Lecture notes: reading a minibinder interface one step at a time

Target, a Peptidase C-terminal archaeal/bacterial domain-containing protein from Myxococcota (the sequence may be one domain of it): MRSRASLLLLLILACEGAEAEPTPPRRAAEFRSDVVDAALEQGSELVRTRGFQELGEPWRGFLVDRGSDVDQVSLRSGSCYVVLGVASEAVRSLELALYDSDGAEVDRQVAARDAERAELGASALHYCPPRSGTYFVAVRSVGSGLFAVRRFEGPTGLDVRLEGLLLRREGTAPTNGEPEAR

Starting binder, a minibinder of 69 residues: MKRNIKLKFIIPDDDTGEELTIVVTAEADPDDIEDIIEEPVSALAKELGKRFKAEYDPDSNTVYARVIN

A model of the two together, with the target as the first chain:
């Protein structure tokens, strides 16, 4: 097939991803939120400072209260991964879970907003897969809102304790910085 | 009797005008739909700085939430 016919073949290839719900290719900023984006970048800076590199585009979506969603990811043995999740202010609790190809839970983390503790509202997993393959990242919320999930990759041997970092931010839930003149 | 209700948000892209969608499923009694959708619609409206008009279509069992000016 010629390259122009390949555009139609790309649609056919999306159908072959039956196990993972194929995401339509409407990727960039399709459901933007300044609060979610600020939290994502703030958390990402902490993860990058630990020696991890961002991997691909963030997974974005919306959850209803007590709703869940799942994304398929490929992980390699020989690397470690951080999965960072953030959510909009109406989400009171964001849970991340990671499952292997057999459906076994291999990691879980919950972060909740606490009005008396100024938290980022971010949740993060750190996992070094013993086997390469397909894994599943699940999100679940208490409260409805927008979310974003970003993956990071780093070498083995980096010991990252992210829950302490996310809890130690003492500013109010995202400092509402003045719009900058630039 | 509870059924799976679709909640479909339809949001024009500010730059292209292309409609972007968010679709979620909730289990709800059709008689209670307006009460069930109020919280998620309000949460998204506040987050995006937009207002929605939500209408239930019983034929497709879908709530359509469209941005209004």
């Amino acid at each position: 097939m010629r390259s122009r016919a390949s555009l139609l073949l790309l649609l056919i290839l999306a159908c072959e991803g039956a196990e993972a719900e194929p995401t339509p290719p409407r990727r960039a900023a399709e459901f933007r939120s300044d609060v979610v984006d600020a939290a994502l970048e703030q958390g990402s800076e902490l993860v990058r400072t630990r020696g991890f590199q961002e991997l691909g585009e963030p997974w974005r979506g919306f959850l209803v209260d007590r709703g869940s969603d799942v994304d398929q990811v490929s992980l390699r043995s020989g690397s470690c991964y951080v999965v960072l999740g953030v959510a909009s202010e109406a989400v009171r609790s964001l849970e991340l879970a990671l499952y292997d190809s057999d459906g076994a839970e291999v990691d879980r983390q919950v972060a909740a907003r606490d009005a008396e503790r100024a938290e980022l509202g971010a949740s993060a997993l750190h996992y070094c897969p013993p086997r390469s393959g397909t894994y599943f990242v699940a999100v679940r919320s208490v409260g409805s809102g927008l979310f974003a999930v970003r993956r990071f990759e780093g070498p083995t041997g980096l010991d990252v304790r992210l829950e302490g970092l996310l809890l130690r931010r003492e500013g109010t839930a995202p400092t509402n910085g003045e719009p900058e003149a630039r | 009797m509870k059924r799976n209700i679709k909640l479909k948000f339809i949001i024009p892209d500010d730059d292209t005008g292309e409609e972007l969608t968010i679709v979620v499923t909730a289990e709800a009694d059709p008689d209670d739909i307006e009460d069930i959708i109020e919280e998620p619609v309000s949460a998204l409206a506040k987050e995006l700085g937009k207002r929605f008009k939500a209408e239930y279509d019983p034929d497709s069992n879908t709530v359509y939430a469209r941005v209004i000016n």

The structures and the outcomes below are all computed; none of these binders has been made or tested, so every effect on binding is a prediction.

The site on the target combines a loop, Ala28 to Ser33, with strand residues Gly61 and Phe62, the neighboring Val64, and a second patch around Ser88, Ser144 and Leu146. Phe31, Phe62, Val64 and Leu146 give it a nonpolar character; Ser33, Ser88 and Ser144 offer polar partners.

The starting binder meets this site with two strands and a helix. From the strands, binder Phe9 contacts target Phe62, Ile11 contacts Phe31, Leu20 contacts Glu30 and Phe31, Ile22 contacts Phe31 and Phe62, and Val24 contacts Phe62 and Val64. From the helix, Glu39 hydrogen-bonds to Ser144, Pro40 rests on Phe62 and Val64, Ala43 sits against Ser144, Leu44 reaches Phe62 and Leu146, and Glu47 hydrogen-bonds to Ser33 while also touching Ser88 and Leu146. Each step below tests replacements on the baseline, the best design so far.

Step 1. The replacements are A43D, L44E and E47D, all on the binder's helix. In the baseline, Ala43 lies against target Ser144, Leu44 covers Phe62 and Leu146, and Glu47 hydrogen-bonds to Ser33. Together, the three are predicted to destabilize the complex strongly, and the baseline stays as it is. The model finds no reliable placement for this variant, so no new contacts can be read. One likely contributor is L44E, which would set a charge against two nonpolar target residues.

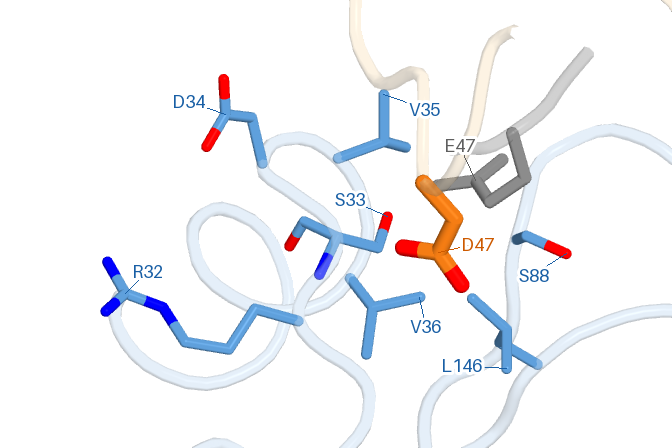
Binder replacement E47D near target Ser33, Ser88 and Leu146, with the old side chain in gray, the new one in orange and the target's residues in blue. Throughout, dashed lines are the polar contacts of just the one model drawn; the discussion ignores those that don't recur across predictions.

Step 2. Here I22V on the second strand joins E39K and L44I on the helix. Ile22 touches target Phe31 and Phe62, Glu39 hydrogen-bonds to both the backbone and the side chain of Ser144, and Leu44 contacts Phe62 and Leu146. The set is predicted to be strongly destabilizing, so none of it is kept. Again the binder has no dependable position on the target. E39K reverses the charge beside Ser144, which may cost the original hydrogen bonding, but the three effects cannot be separated.

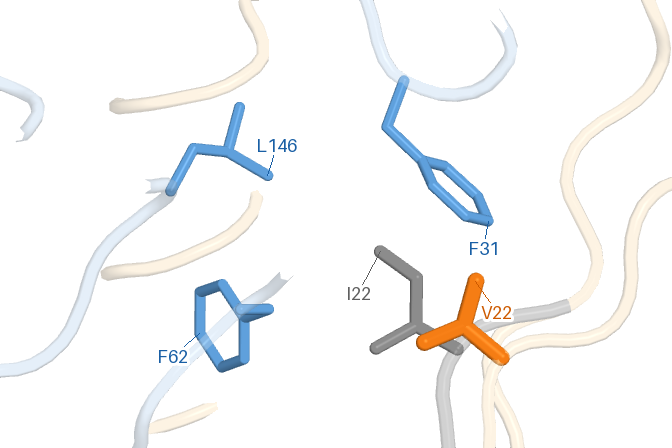
Binder replacement I22V beside target Phe31, Phe62 and Leu146.

Step 3. Three helix replacements come together: A43H, L44I and L48I. Ala43 contacts target Ser144, Leu44 contacts Phe62 and Leu146, and Leu48 only grazes Arg32 and Leu146. A large destabilization of the complex is predicted, and the baseline carries on unchanged. With no trustworthy pose, the new contacts are unknown. Histidine is much bulkier than alanine, so crowding at Ser144 is a plausible factor.

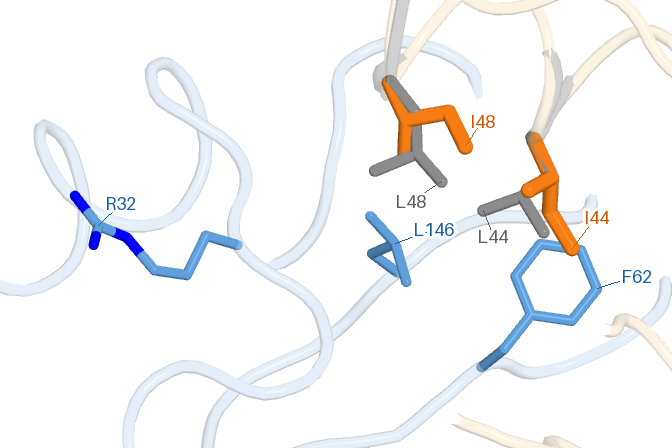
Binder replacements L44I and L48I near target Arg32, Phe62 and Leu146.

Step 4. This step combines F9I on the first strand with E39K, A43E and E47F on the helix. Phe9 contacts target Phe62; Glu39 and Ala43 both meet Ser144; Glu47 hydrogen-bonds to Ser33 and touches Ser88 and Leu146. The complex is predicted to be strongly destabilized, and all four replacements are dropped. The model cannot place the variant with confidence. The phenylalanine side chain at position 47 cannot hydrogen-bond to Ser33 as glutamate does, which may be part of the loss.

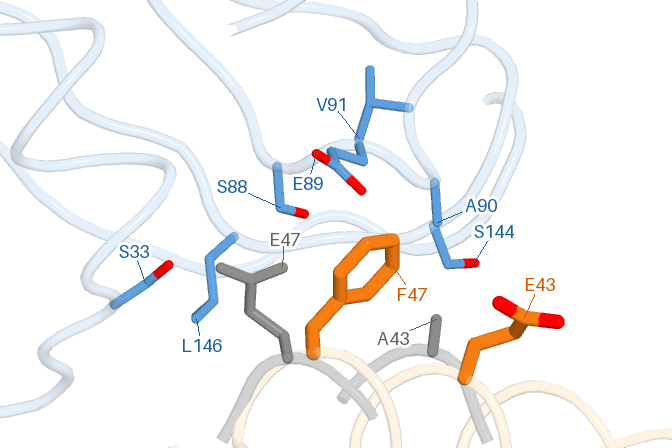
Binder replacements A43E and E47F near target Ser33, Ser88, Ser144 and Leu146.

Step 5. The replacements are T21Y on the second strand and E39Q, P40H and A43L on the helix. Thr21 makes only slight contact with target Arg26 and Phe31, Glu39 hydrogen-bonds to Ser144, Pro40 rests on Phe62 and Val64, and Ala43 lies against Ser144. As a group they are predicted to destabilize the complex by a wide margin, leaving the baseline in place. No new contacts can be trusted. P40H puts a more polar side chain against nonpolar Phe62 and Val64, one possible reason among several.

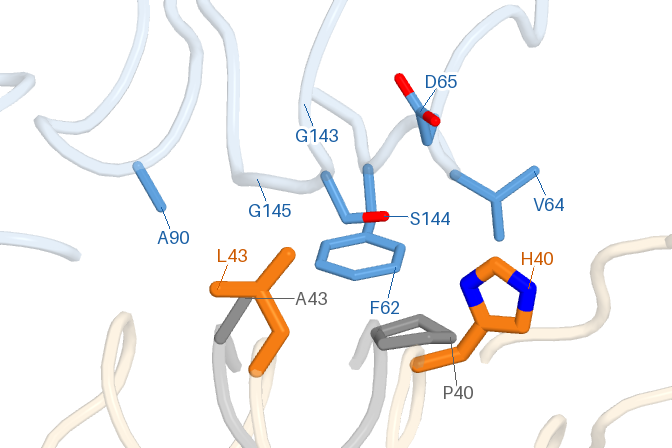
Binder replacements P40H and A43L near target Phe62, Val64 and Ser144.

Step 6. K6R on the first strand is tried with V23I, V24A and T25S on the second. Lys6 and Val23 have no steady contact with the target; Val24 touches Phe62 and Val64, and Thr25 lightly meets Val64. This combination is predicted to stabilize the complex, a plain gain, and all four replacements enter the baseline. The binder shifts. Ala24 keeps Phe62 but gives up Val64, which binder Ala26 now contacts; Ser25 lightly meets Val64 and Ser68; Leu48 gains Phe31. Meanwhile Leu20 leaves Phe31, and Glu47 leaves Ser88. The smaller alanine may permit the shift, though no single replacement can claim the gain.

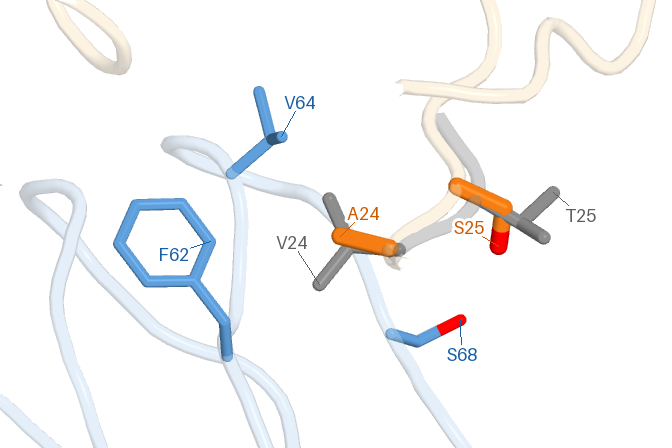
Binder replacements V24A and T25S near target Phe62, Val64 and Ser68.

Step 7. The strand replacements F9M, L20Q and I22V are tested together. In the new baseline, Phe9 contacts target Phe62, Leu20 lies against Arg27, and Ile22 touches Phe31 and Phe62. The predicted stability of the complex is essentially unchanged, so the baseline is retained. Met9 still contacts Phe62, Gln20 moves to Ala29 and Phe31, and Val22 keeps both phenylalanines and adds Leu146, while Glu47 loses Leu146. These contact gains and losses may offset one another, but the individual effects remain hidden.

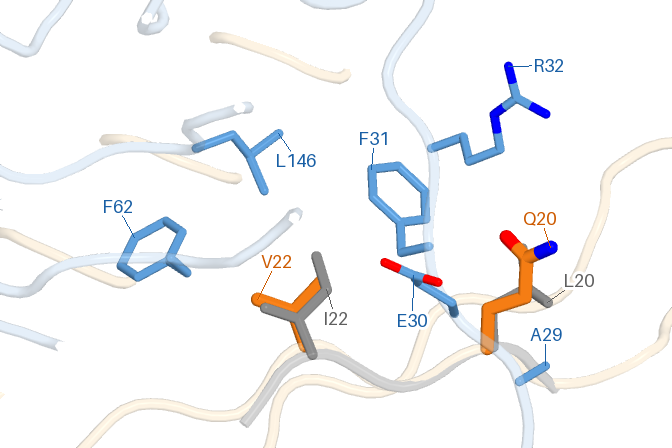
Binder replacements L20Q and I22V near target Ala29, Phe31, Phe62 and Leu146.

Step 8. L7F, A26E, R51L and A54R are spread across the binder's strands and a loop. Leu7 barely reaches target Val64, Ala26 contacts Val64 more firmly, and Arg51 and Ala54 have no steady target contact. The set is predicted to destabilize the complex greatly; the baseline does not change. Phe7 now contacts Val64 properly and Glu26 still touches it, so contact alone does not account for the result. A charged glutamate against nonpolar Val64 is a reasonable suspect.

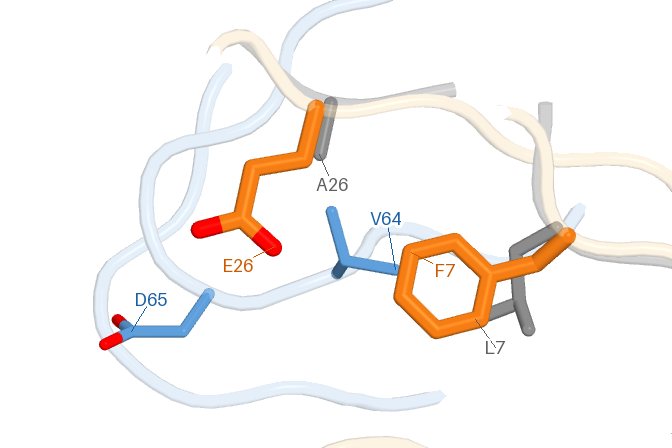
Binder replacements L7F and A26E near target Val64 and Asp65.

Step 9. Two neighbors on the second strand are replaced, L20Q and T21S. Leu20 lies against target Arg27, and Thr21 lightly touches Ala28. The pair is predicted to stabilize the complex plainly, and both replacements become part of the baseline. Gln20 contacts Ala29 and Phe31, while the backbones of Ser21 and nearby Glu19 hydrogen-bond to the backbone of Ala29. Glu47 gives up its contacts with Ser33 and Leu146. A polar glutamine may suit this mixed loop better than leucine, but T21S could contribute too.

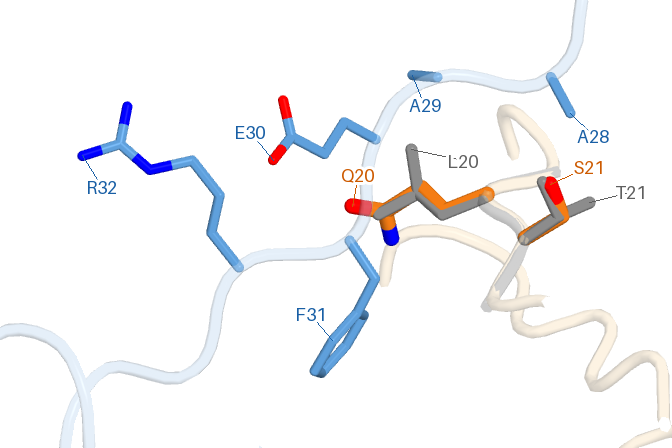
Binder replacements L20Q and T21S near target Ala28, Ala29, Glu30 and Phe31.

Step 10. F9L, E19D and L44N are introduced together. Phe9 contacts target Phe62, the backbone of Glu19 hydrogen-bonds to that of Ala29, and Leu44 covers Phe62 and Leu146. The predicted effect is a strong destabilization, and the baseline stands. The variant has no confident placement to inspect. L44N sets a polar amide against nonpolar Phe62 and Leu146, a likely but unproven source of trouble.

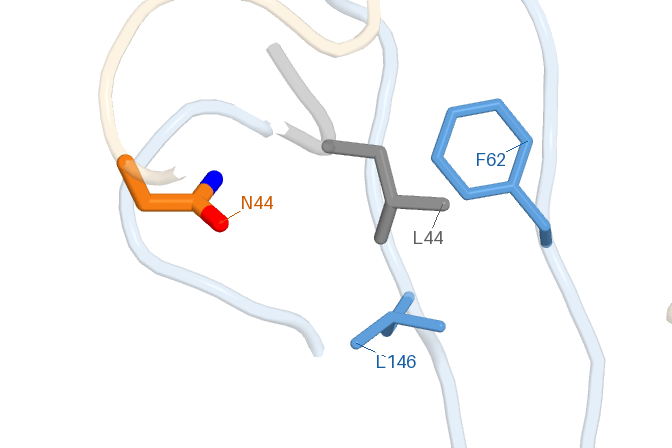
Binder replacement L44N facing target Phe62 and Leu146.

Step 11. The replacements L7W, A26F, E47L and L48V fall on both strands and the helix. Leu7 grazes target Val64, Ala26 contacts Val64, Glu47 touches Ser88, and Leu48 touches Phe31. They are predicted to destabilize the complex strongly, so the baseline is kept. Yet Trp7 and Phe26 both contact Val64, Leu47 touches Ser88 and adds Leu146, and Val48 retains Phe31. These contacts do not explain the loss; they show only that more nonpolar contact need not help.

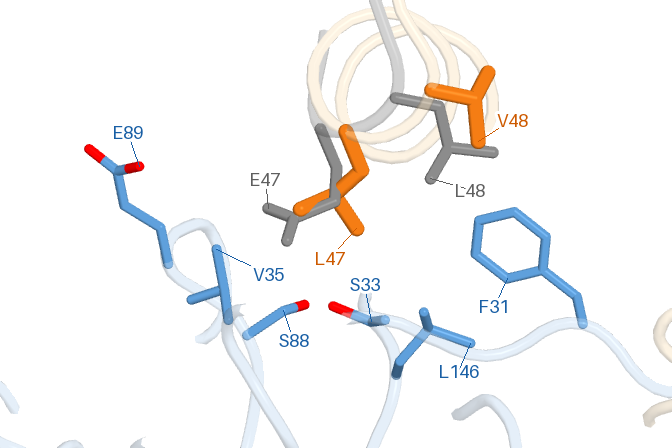
Binder replacements E47L and L48V near target Phe31, Ser88 and Leu146.

Step 12. A24V on the second strand is paired with L48M on the helix. Ala24 contacts target Phe62, and Leu48 contacts Phe31. The pair is predicted to destabilize the complex to a large degree, and Ala24 and Leu48 remain in the baseline. Both new side chains keep their old partners, and Glu39 and Glu47 even gain hydrogen bonds to Ser144 and Ser33. The shifted pose loses the backbone hydrogen bonds from Glu19 and Ser21 to Ala29, along with Gln20's contact there. Whether that loss drives the result is unclear.

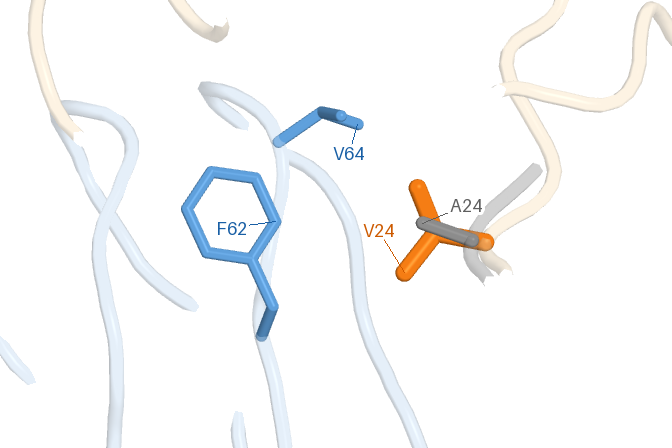
Binder replacement A24V near target Phe62 and Val64.

Step 13. A24V appears again, now with N4I on the first strand. Ala24 contacts target Phe62; Asn4 has no steady target contact. A strong destabilization is predicted once more, and the baseline is untouched. Val24 contacts both Phe62 and Val64, Glu39 and Glu47 gain hydrogen bonds to Ser144 and Ser33, and the contacts with Ala29 disappear as in the previous step. A24V is the replacement common to both steps, which points toward it without isolating it; the added bulk may fit poorly.

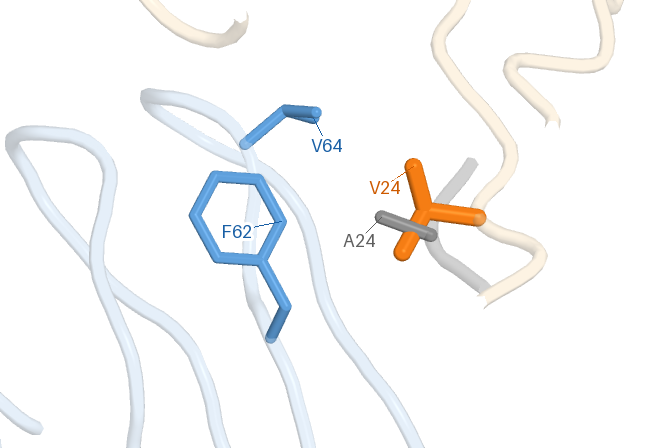
Binder replacement A24V near target Phe62 and Val64.

Step 14. I22V on the second strand is tested with S60N in a loop and V67I on the fourth strand. Ile22 contacts target Phe31 and Phe62; Ser60 and Val67 have no steady contact with the target. The trio is predicted to stabilize the complex, again plainly, and is carried forward. Val22 keeps both phenylalanines and adds Gly61, Phe9 gains Phe31, and Ile11 gains Glu30. The contacts with Ala29 from Glu19, Gln20 and Ser21 are lost, and binder Asp13 comes close to target Glu30, a pairing of like charges. The smaller valine may fit better beside Gly61, but its two partners cannot be excluded.

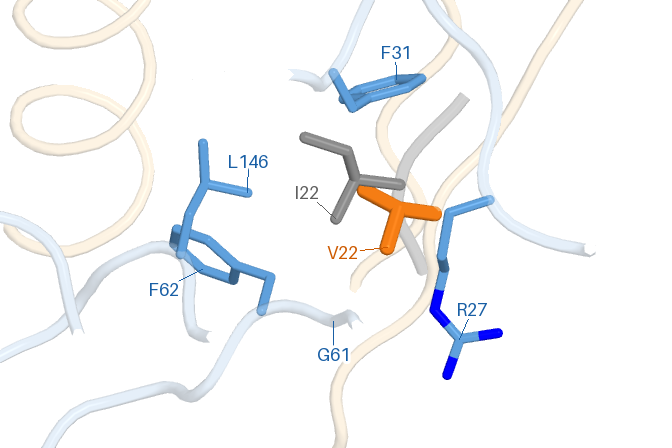
Binder replacement I22V near target Phe31, Gly61 and Phe62.

Step 15. F9A and V22I on the strands are combined with A43G and L48M on the helix. Phe9 touches target Phe31 and Phe62, Val22 touches those two and Gly61, Ala43 lies against Ser144, and Leu48 contacts Phe31. The group is predicted to be strongly destabilizing, and the baseline holds. No reliable pose emerges. F9A removes an aromatic ring that meets two target phenylalanines, a probable contributor alongside the other three changes.

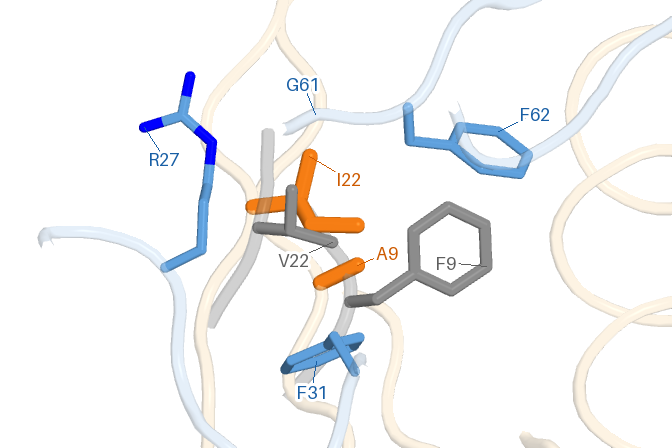
Binder replacements F9A and V22I near target Phe31, Gly61 and Phe62.

The best design is therefore the one from step 14, which carries the replacements of steps 6, 9 and 14. It is predicted to be far more stable in complex with the target than the starting binder.

Final binder: MKRNIRLKFIIPDDDTGEEQSVIASAEADPDDIEDIIEEPVSALAKELGKRFKAEYDPDNNTVYARIIN

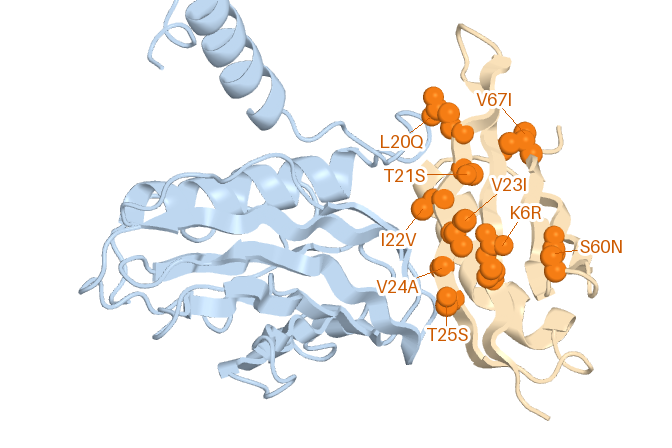
The whole final complex, with the target in pale blue, the binder in pale orange and the side chains that differ from the start as orange spheres.

What does this target want from a binder? The predictions favor a nonpolar strand surface over target Phe31 and Phe62. Binder position 9 suits phenylalanine; methionine appears in a neutral combination, while isoleucine, leucine and alanine occur only in strongly unfavorable ones. Position 22 needs a compact nonpolar residue, and valine is in the best design, though its benefit depends on its companions. At position 24, alanine looks preferable to valine, the most repeated hint in these steps. Small Ala26 is worth keeping against Val64, since glutamate and phenylalanine there both belong to losing sets.

At position 20, glutamine suits the target's loop: in the final model its side chain hydrogen-bonds to the backbone of Ala29 and Glu30 and also touches Phe31.

On the helix, the predictions favor leaving the contact residues alone. Leu44 should stay nonpolar against Phe62 and Leu146, and even isoleucine has no success there. Ala43 should stay small, Pro40 should keep covering Phe62 and Val64, and Glu39 and Glu47 should keep their hydrogen bonds to Ser144 and Ser33. Every replacement at these positions sits in a strongly unfavorable group, so the pattern is consistent but the individual blame is not settled.

Avoid charge against the nonpolar patches, and avoid adding bulk merely to gain contact. Binder Asp13 and Asp14 also lie near target Glu30, where like charges may carry a cost, although the backbone of Asp14 hydrogen-bonds to Glu30; neither position has been tested.